# A nanobody against the archaeal UPF0235 protein DRN30_03890

Target sequence: MSKDYYTETQNGVILHVKVKPRAEKNRIKGLSQDGRFLLVEIKAPPIRGQANKELEKFLRKLFAKEAIIVSGFQAREKYVLIRGATVEEVEKVLKRGKDL

Starting nanobody, numbered sequentially along the chain: QVQLVESGGGSVQAGGSLRLSCAASGNTSSIKTMGWFRQAPGKEREGVAALRTGDGRTYYADSVKGRFTVSLDNAKNTVYLQMNSLKPEDTALYYCAAVNFPLDYLVGLSDAYQYWGQGTQVTVSA

All structures and binding outcomes here were predicted by computation, and none was measured in an experiment.

## CDR3 along the target's strands

The first step changed leucine 103 to isoleucine and glutamine 114 to tyrosine, both in the binder's CDR3 loop, and the variant was predicted to bind far less strongly than the starting design. Leu103 had rested on the target's Val70, and Gln114 on its Thr7 and Thr9. The variant could not be placed reliably on the target, and neither substitution could be blamed alone.

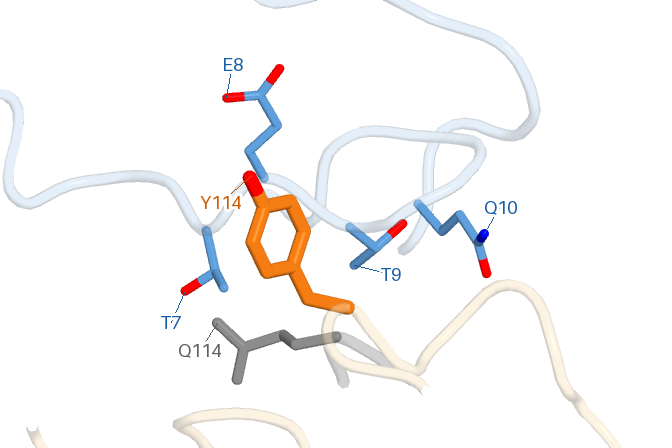
Glutamine 114 to tyrosine near target Thr7, Glu8, Thr9 and Gln10, with the old side chain gray, the new one orange and the target's residues blue. Dashes in these pictures mark polar contacts in a single prediction; a bond that most other predictions lack is treated as absent in the text.

With leucine 106 to tyrosine, the binder was predicted to hold the target more tightly, and this variant became the current lead. Leu106 had made no consistent contact, whereas the tyrosine lay against the target's Ile68, a plausible nonpolar partner for a ring. The binder's Leu109 meanwhile lost touch with target Ile68 and Leu81.

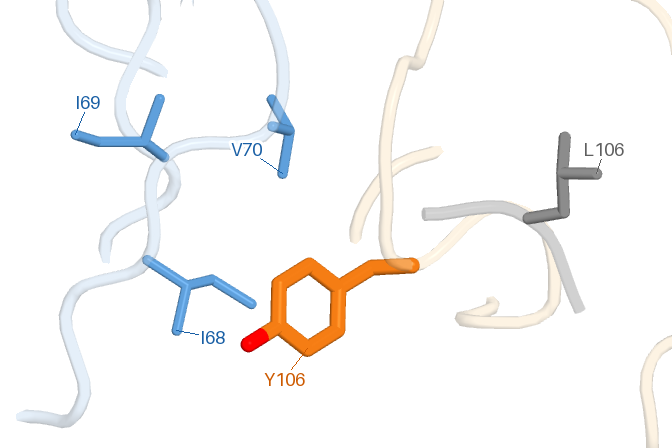
Leucine 106 to tyrosine near target Ile68, Ile69 and Val70, with the old binder laid onto the new pose.

Changing tyrosine 106 to arginine left the predicted affinity about the same, so tyrosine stayed. Arginine gave up the contact with target Ile68, while the binder's Leu109 regained target Leu81 and its Tyr105 left target Phe73. The ring's contact alone therefore seemed not to explain the earlier gain.

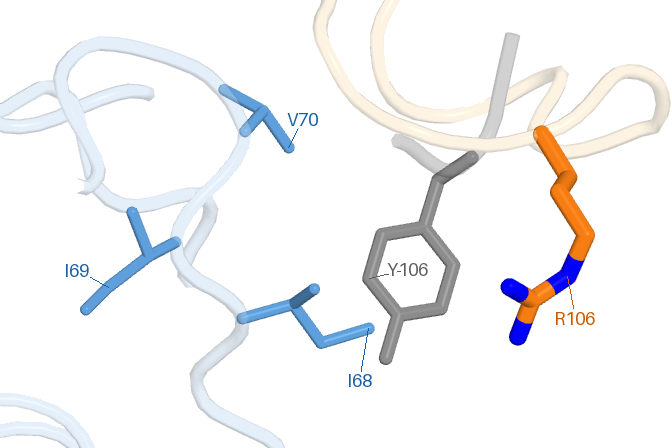
Tyrosine 106 to arginine near target Ile68, Ile69 and Val70.

## The patch around target Ile14 and Tyr79

The phenylalanine 101 to glycine variant was expected to bind about as strongly as the current lead and was not kept. The ring had covered the target's Thr7, Ile14, His16 and Tyr79, and glycine held none of them. Its neighbors may have compensated: Pro102 settled on target Tyr79, Asp104 hydrogen-bonded to target Ser71, and Tyr105 paired its backbone with that of target Val70.

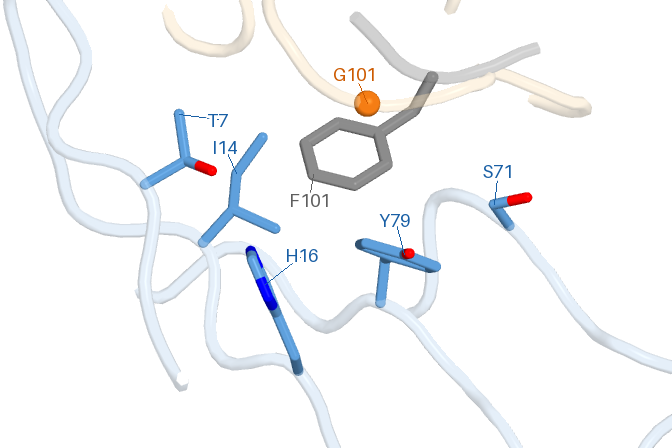
Phenylalanine 101 to glycine near target Thr7, Ile14, His16 and Tyr79.

With phenylalanine 101 to valine, modelled binding was far tighter, making this the current lead. Valine kept the target's Thr7, Ile14 and Tyr79 but not His16, and the binder's Tyr106 came away from target Ile68. Since phenylalanine had done no better than glycine, a compact, branched side chain probably filled this patch without the cost of accommodating a ring.

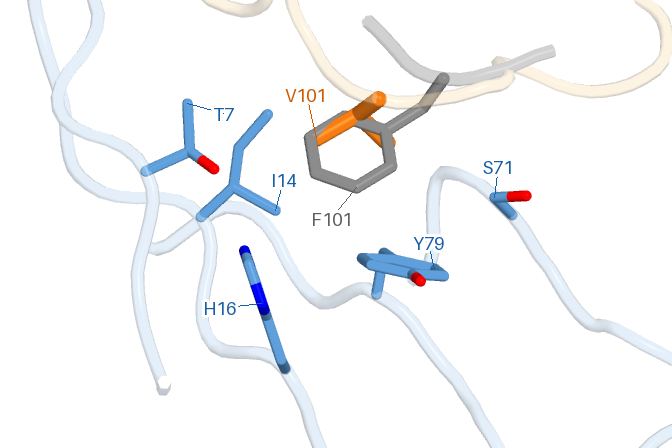
Phenylalanine 101 to valine near target Thr7, Ile14, His16 and Tyr79.

## The faces around target Val70 and Thr9

Tyrosine 105 to threonine made little difference to the computed affinity and was not adopted. In the current lead, Tyr105 had no lasting contact, and threonine only grazed the target's Phe73, so little was lost or gained.

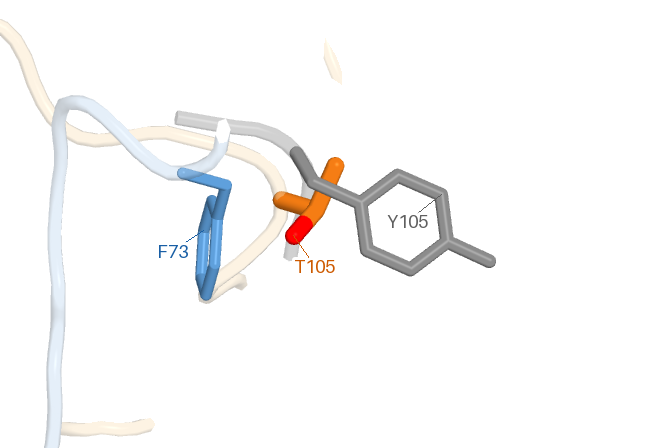
Tyrosine 105 to threonine near target Phe73.

The alanine 112 to phenylalanine variant was predicted to bind far less strongly than the current lead. Alanine had just brushed the target's Thr9, Ile14 and Leu81, while the ring pressed on its Val70 and Leu81. Although these were suitably nonpolar partners, the space was probably too shallow for such bulk.

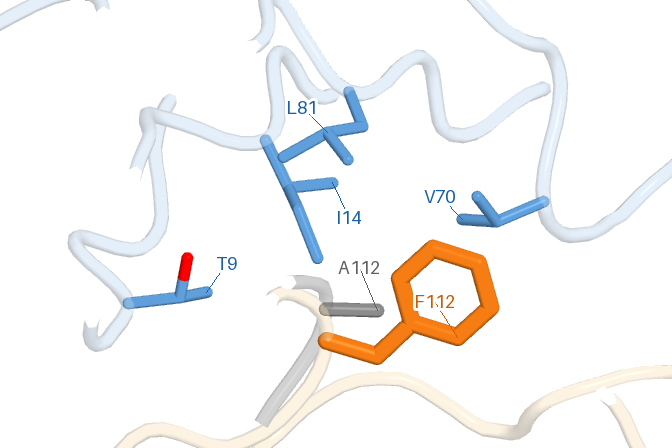
Alanine 112 to phenylalanine near target Thr9, Ile14, Val70 and Leu81.

With asparagine 100 to proline and tyrosine 105 to threonine together, predicted binding roughly matched the current lead, which stayed. Neither old residue had engaged the target consistently. Pro100 now met the target's Thr7 and Thr105 its Val70, but these added contacts brought no evident benefit.

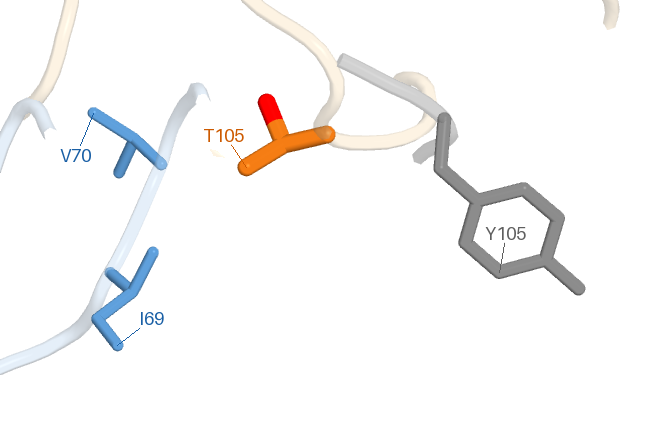
Tyrosine 105 to threonine near target Ile69 and Val70.

Alanine 112 to arginine sharply decreased the predicted affinity. In place of alanine's light contacts, arginine leaned on the target's Val70 and brought its positive charge close to the target's Arg83. The binder's Asp111 also stopped packing against target Asn11. Repulsion may have added to the crowding suspected with phenylalanine.

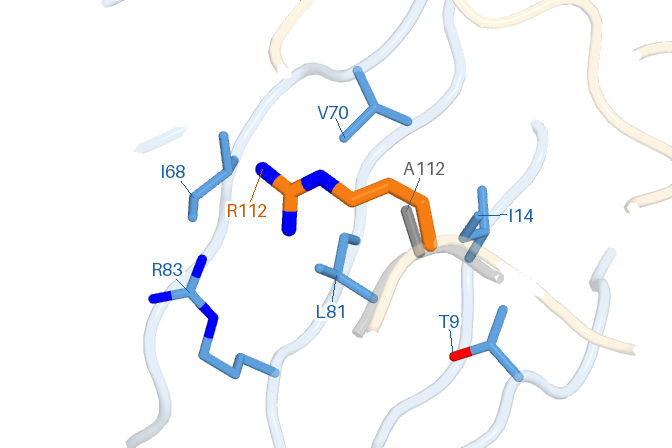
Alanine 112 to arginine near target Val70, Leu81 and Arg83.

A variant combining valine 101 to phenylalanine with alanine 112 to valine was expected to bind far less strongly. Phe101 lay on the target's Ile14, Val70, Ser71 and Tyr79, leaving Thr7, and Val112 also met Ile14 and Val70. The binder's Asn100 gained a hydrogen bond to target Thr7, but its Leu103 left target Val70, and the backbone bonds from Asp104 to target Val70 and from Tyr113 to target Gln10 disappeared. The added bulk may have pushed the loop out of alignment, though each substitution's share was unclear.

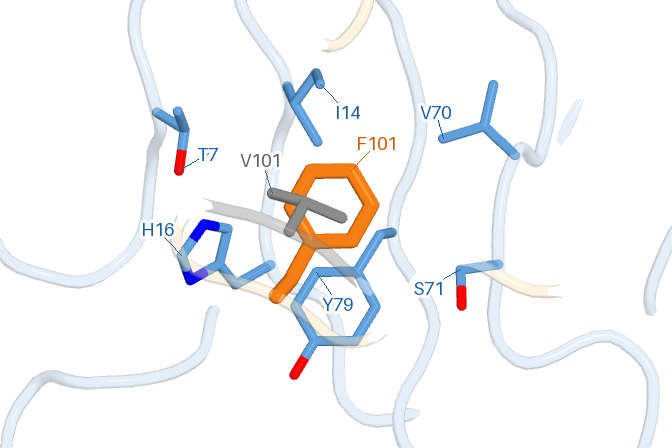
Valine 101 to phenylalanine near target Ile14, Val70, Ser71 and Tyr79.

With tyrosine 113 to glycine, modelled binding was looser. Both residues made the same backbone hydrogen bond with the target's Gln10, so the contacts did not explain the loss. Glycine's flexibility may have left the loop less well organized.

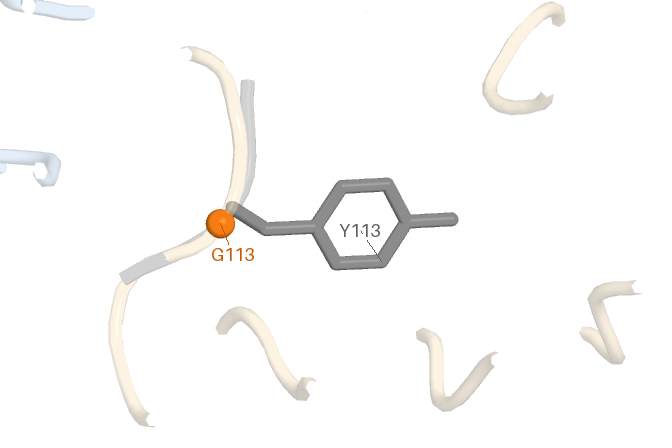
Tyrosine 113 to glycine, with no target residue close enough to be drawn.

## The strand and loop from target Val70 to Phe73

Together, leucine 103 to isoleucine and aspartate 104 to glutamate increased the predicted affinity, and both entered the current lead. Ile103 touched the target's Val70 more lightly than leucine had. Glu104 preserved aspartate's backbone pairing with target Val70, its packing on Ser71 and Phe73, and its hydrogen bond to the Gly72 backbone, while adding a hydrogen bond to Ser71. The binder's Tyr106 also settled on target Ile68 and Val70. This step alone could not divide the credit.

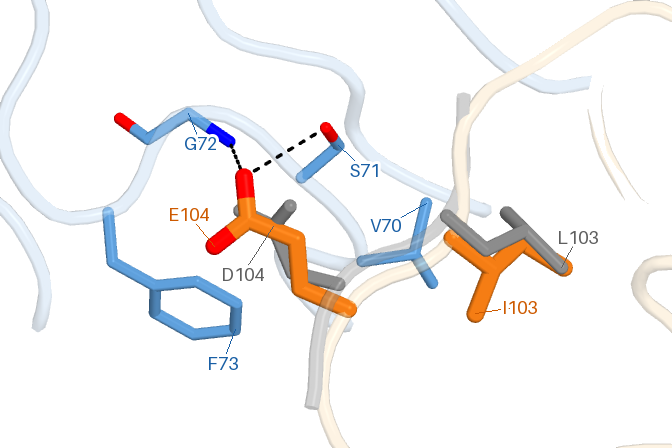
Aspartate 104 to glutamate and leucine 103 to isoleucine near target Val70, Ser71, Gly72 and Phe73.

The glutamate 104 to aspartate variant, which retained Ile103, was predicted to bind less strongly than the current lead. The shorter side chain lost the hydrogen bond to target Ser71 and the packing on target Phe73, although the binder's Pro102 and Ile103 now rested on target Tyr79 and Val70, respectively. This isolated a benefit of glutamate, probably its longer reach.

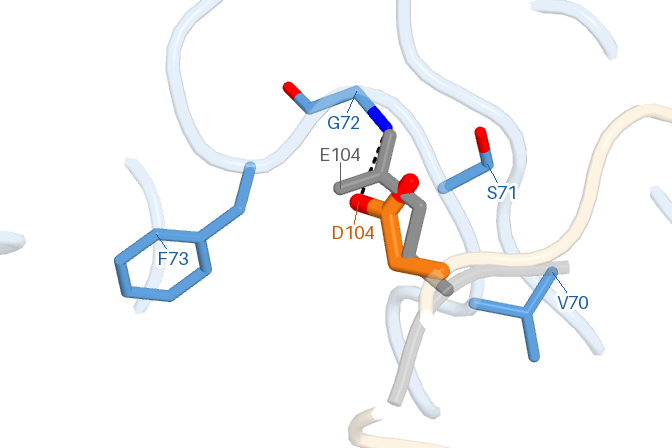
Glutamate 104 to aspartate near target Val70, Ser71, Gly72 and Phe73.

With glutamate 104 to glycine, computed binding was looser. Of glutamate's contacts, only the backbone pairing with target Val70 survived, now joined by one from the binder's Tyr105. Its Leu109 shifted from target Ile68 to Arg83, and its Gln114 left target Thr7 and Thr9. Backbone bonds apparently could not replace the side chain's hold on the target loop.

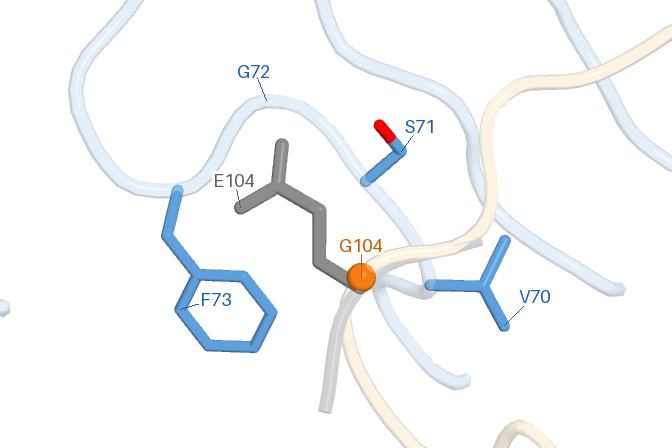
Glutamate 104 to glycine near target Val70, Ser71, Gly72 and Phe73.

Isoleucine 103 to proline greatly reduced the predicted affinity. Like isoleucine, proline only skimmed the target's Val70, and it also brushed Ser71. However, the binder's Glu104 lost its backbone pairing with target Val70, while Val101 left target Thr7 and Tyr106 left target Ile68. Proline's constrained backbone probably distorted this stretch.

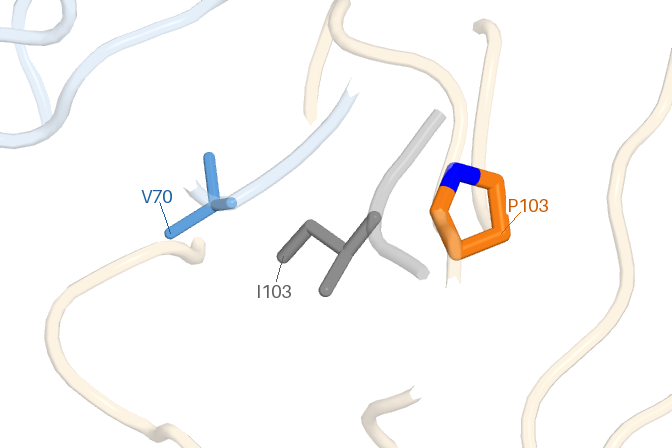
Isoleucine 103 to proline near target Val70.

## Backbone contacts at target Ser71 and Gln10

A variant carrying proline 102 to glutamate and tyrosine 113 to asparagine was expected to bind far less strongly than the current lead. Both positions kept their backbone hydrogen bonds, to the target's Ser71 and Gln10, respectively. The binder's Ile103 packed more firmly on target Val70, but Glu104 lost its bond to target Ser71, and Tyr106 left target Ile68 and Val70. Either substitution could have altered the loop's shape.

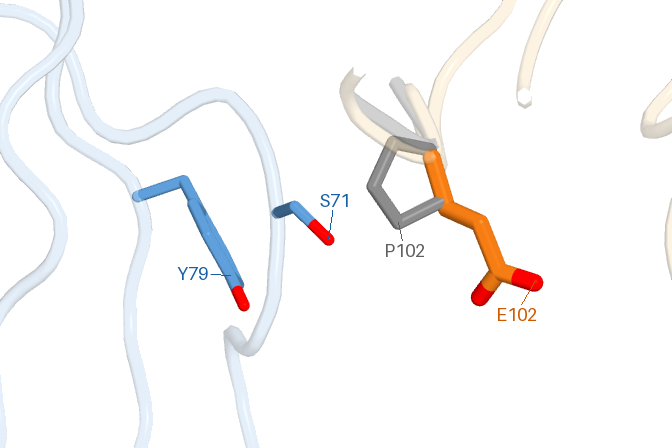
Proline 102 to glutamate near target Ser71 and Tyr79.

With leucine 109 to lysine and tyrosine 113 to arginine, predicted binding was far looser. Leucine had covered the target's Ile68 and Leu81, whereas lysine found no stable partner. Arg113 kept the backbone bond to target Gln10, but the binder's Glu104 and Tyr106 suffered the same losses as in the previous step. A charge probably suited this nonpolar patch poorly, though the two effects were not separated.

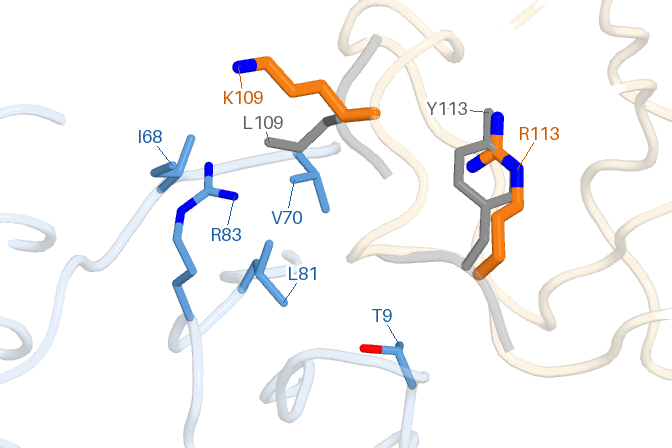
Leucine 109 to lysine and tyrosine 113 to arginine near target Thr9, Ile68, Val70, Leu81 and Arg83.

## What the target wants from a binder

The best design carried phenylalanine 101 to valine, leucine 103 to isoleucine, aspartate 104 to glutamate and leucine 106 to tyrosine. It was predicted to bind far more strongly than the starting nanobody, with a confidently modelled interface.

Its sequence: QVQLVESGGGSVQAGGSLRLSCAASGNTSSIKTMGWFRQAPGKEREGVAALRTGDGRTYYADSVKGRFTVSLDNAKNTVYLQMNSLKPEDTALYYCAAVNVPIEYYVGLSDAYQYWGQGTQVTVSA

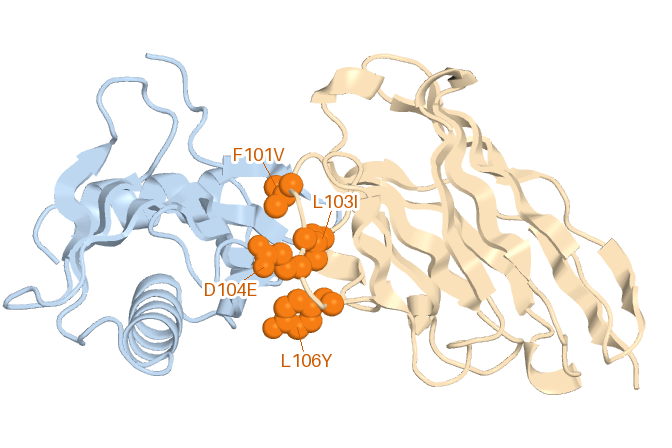
The whole final complex, with the target pale blue, the binder pale orange and the side chains that differ from the start as orange spheres.

The predictions favored a CDR3 anchored by backbone hydrogen bonds, from Glu104 to target Val70 and from Tyr113 to target Gln10. Binder position 101 suited a compact nonpolar side chain against target Thr7, Ile14 and Tyr79, and position 104 suited a glutamate long enough to engage target Ser71, Gly72 and Phe73. Tyr106 and Leu109 covered the nonpolar surface around target Ile68, although arginine also served at 106, and position 105 accepted threonine. The binder's Asp111 formed a salt bridge with target Arg83, but was never varied.

The predictions argued against bulk or positive charge at binder position 112, proline at 103, a shorter residue at 104 and glycine at 113. Pro102, Leu109 and Gln114 also looked worth keeping, though they were changed only in pairs of substitutions. Overall, the predictions favored side chains that fitted the available space and preserved the loop's backbone pairing over those that merely added contacts.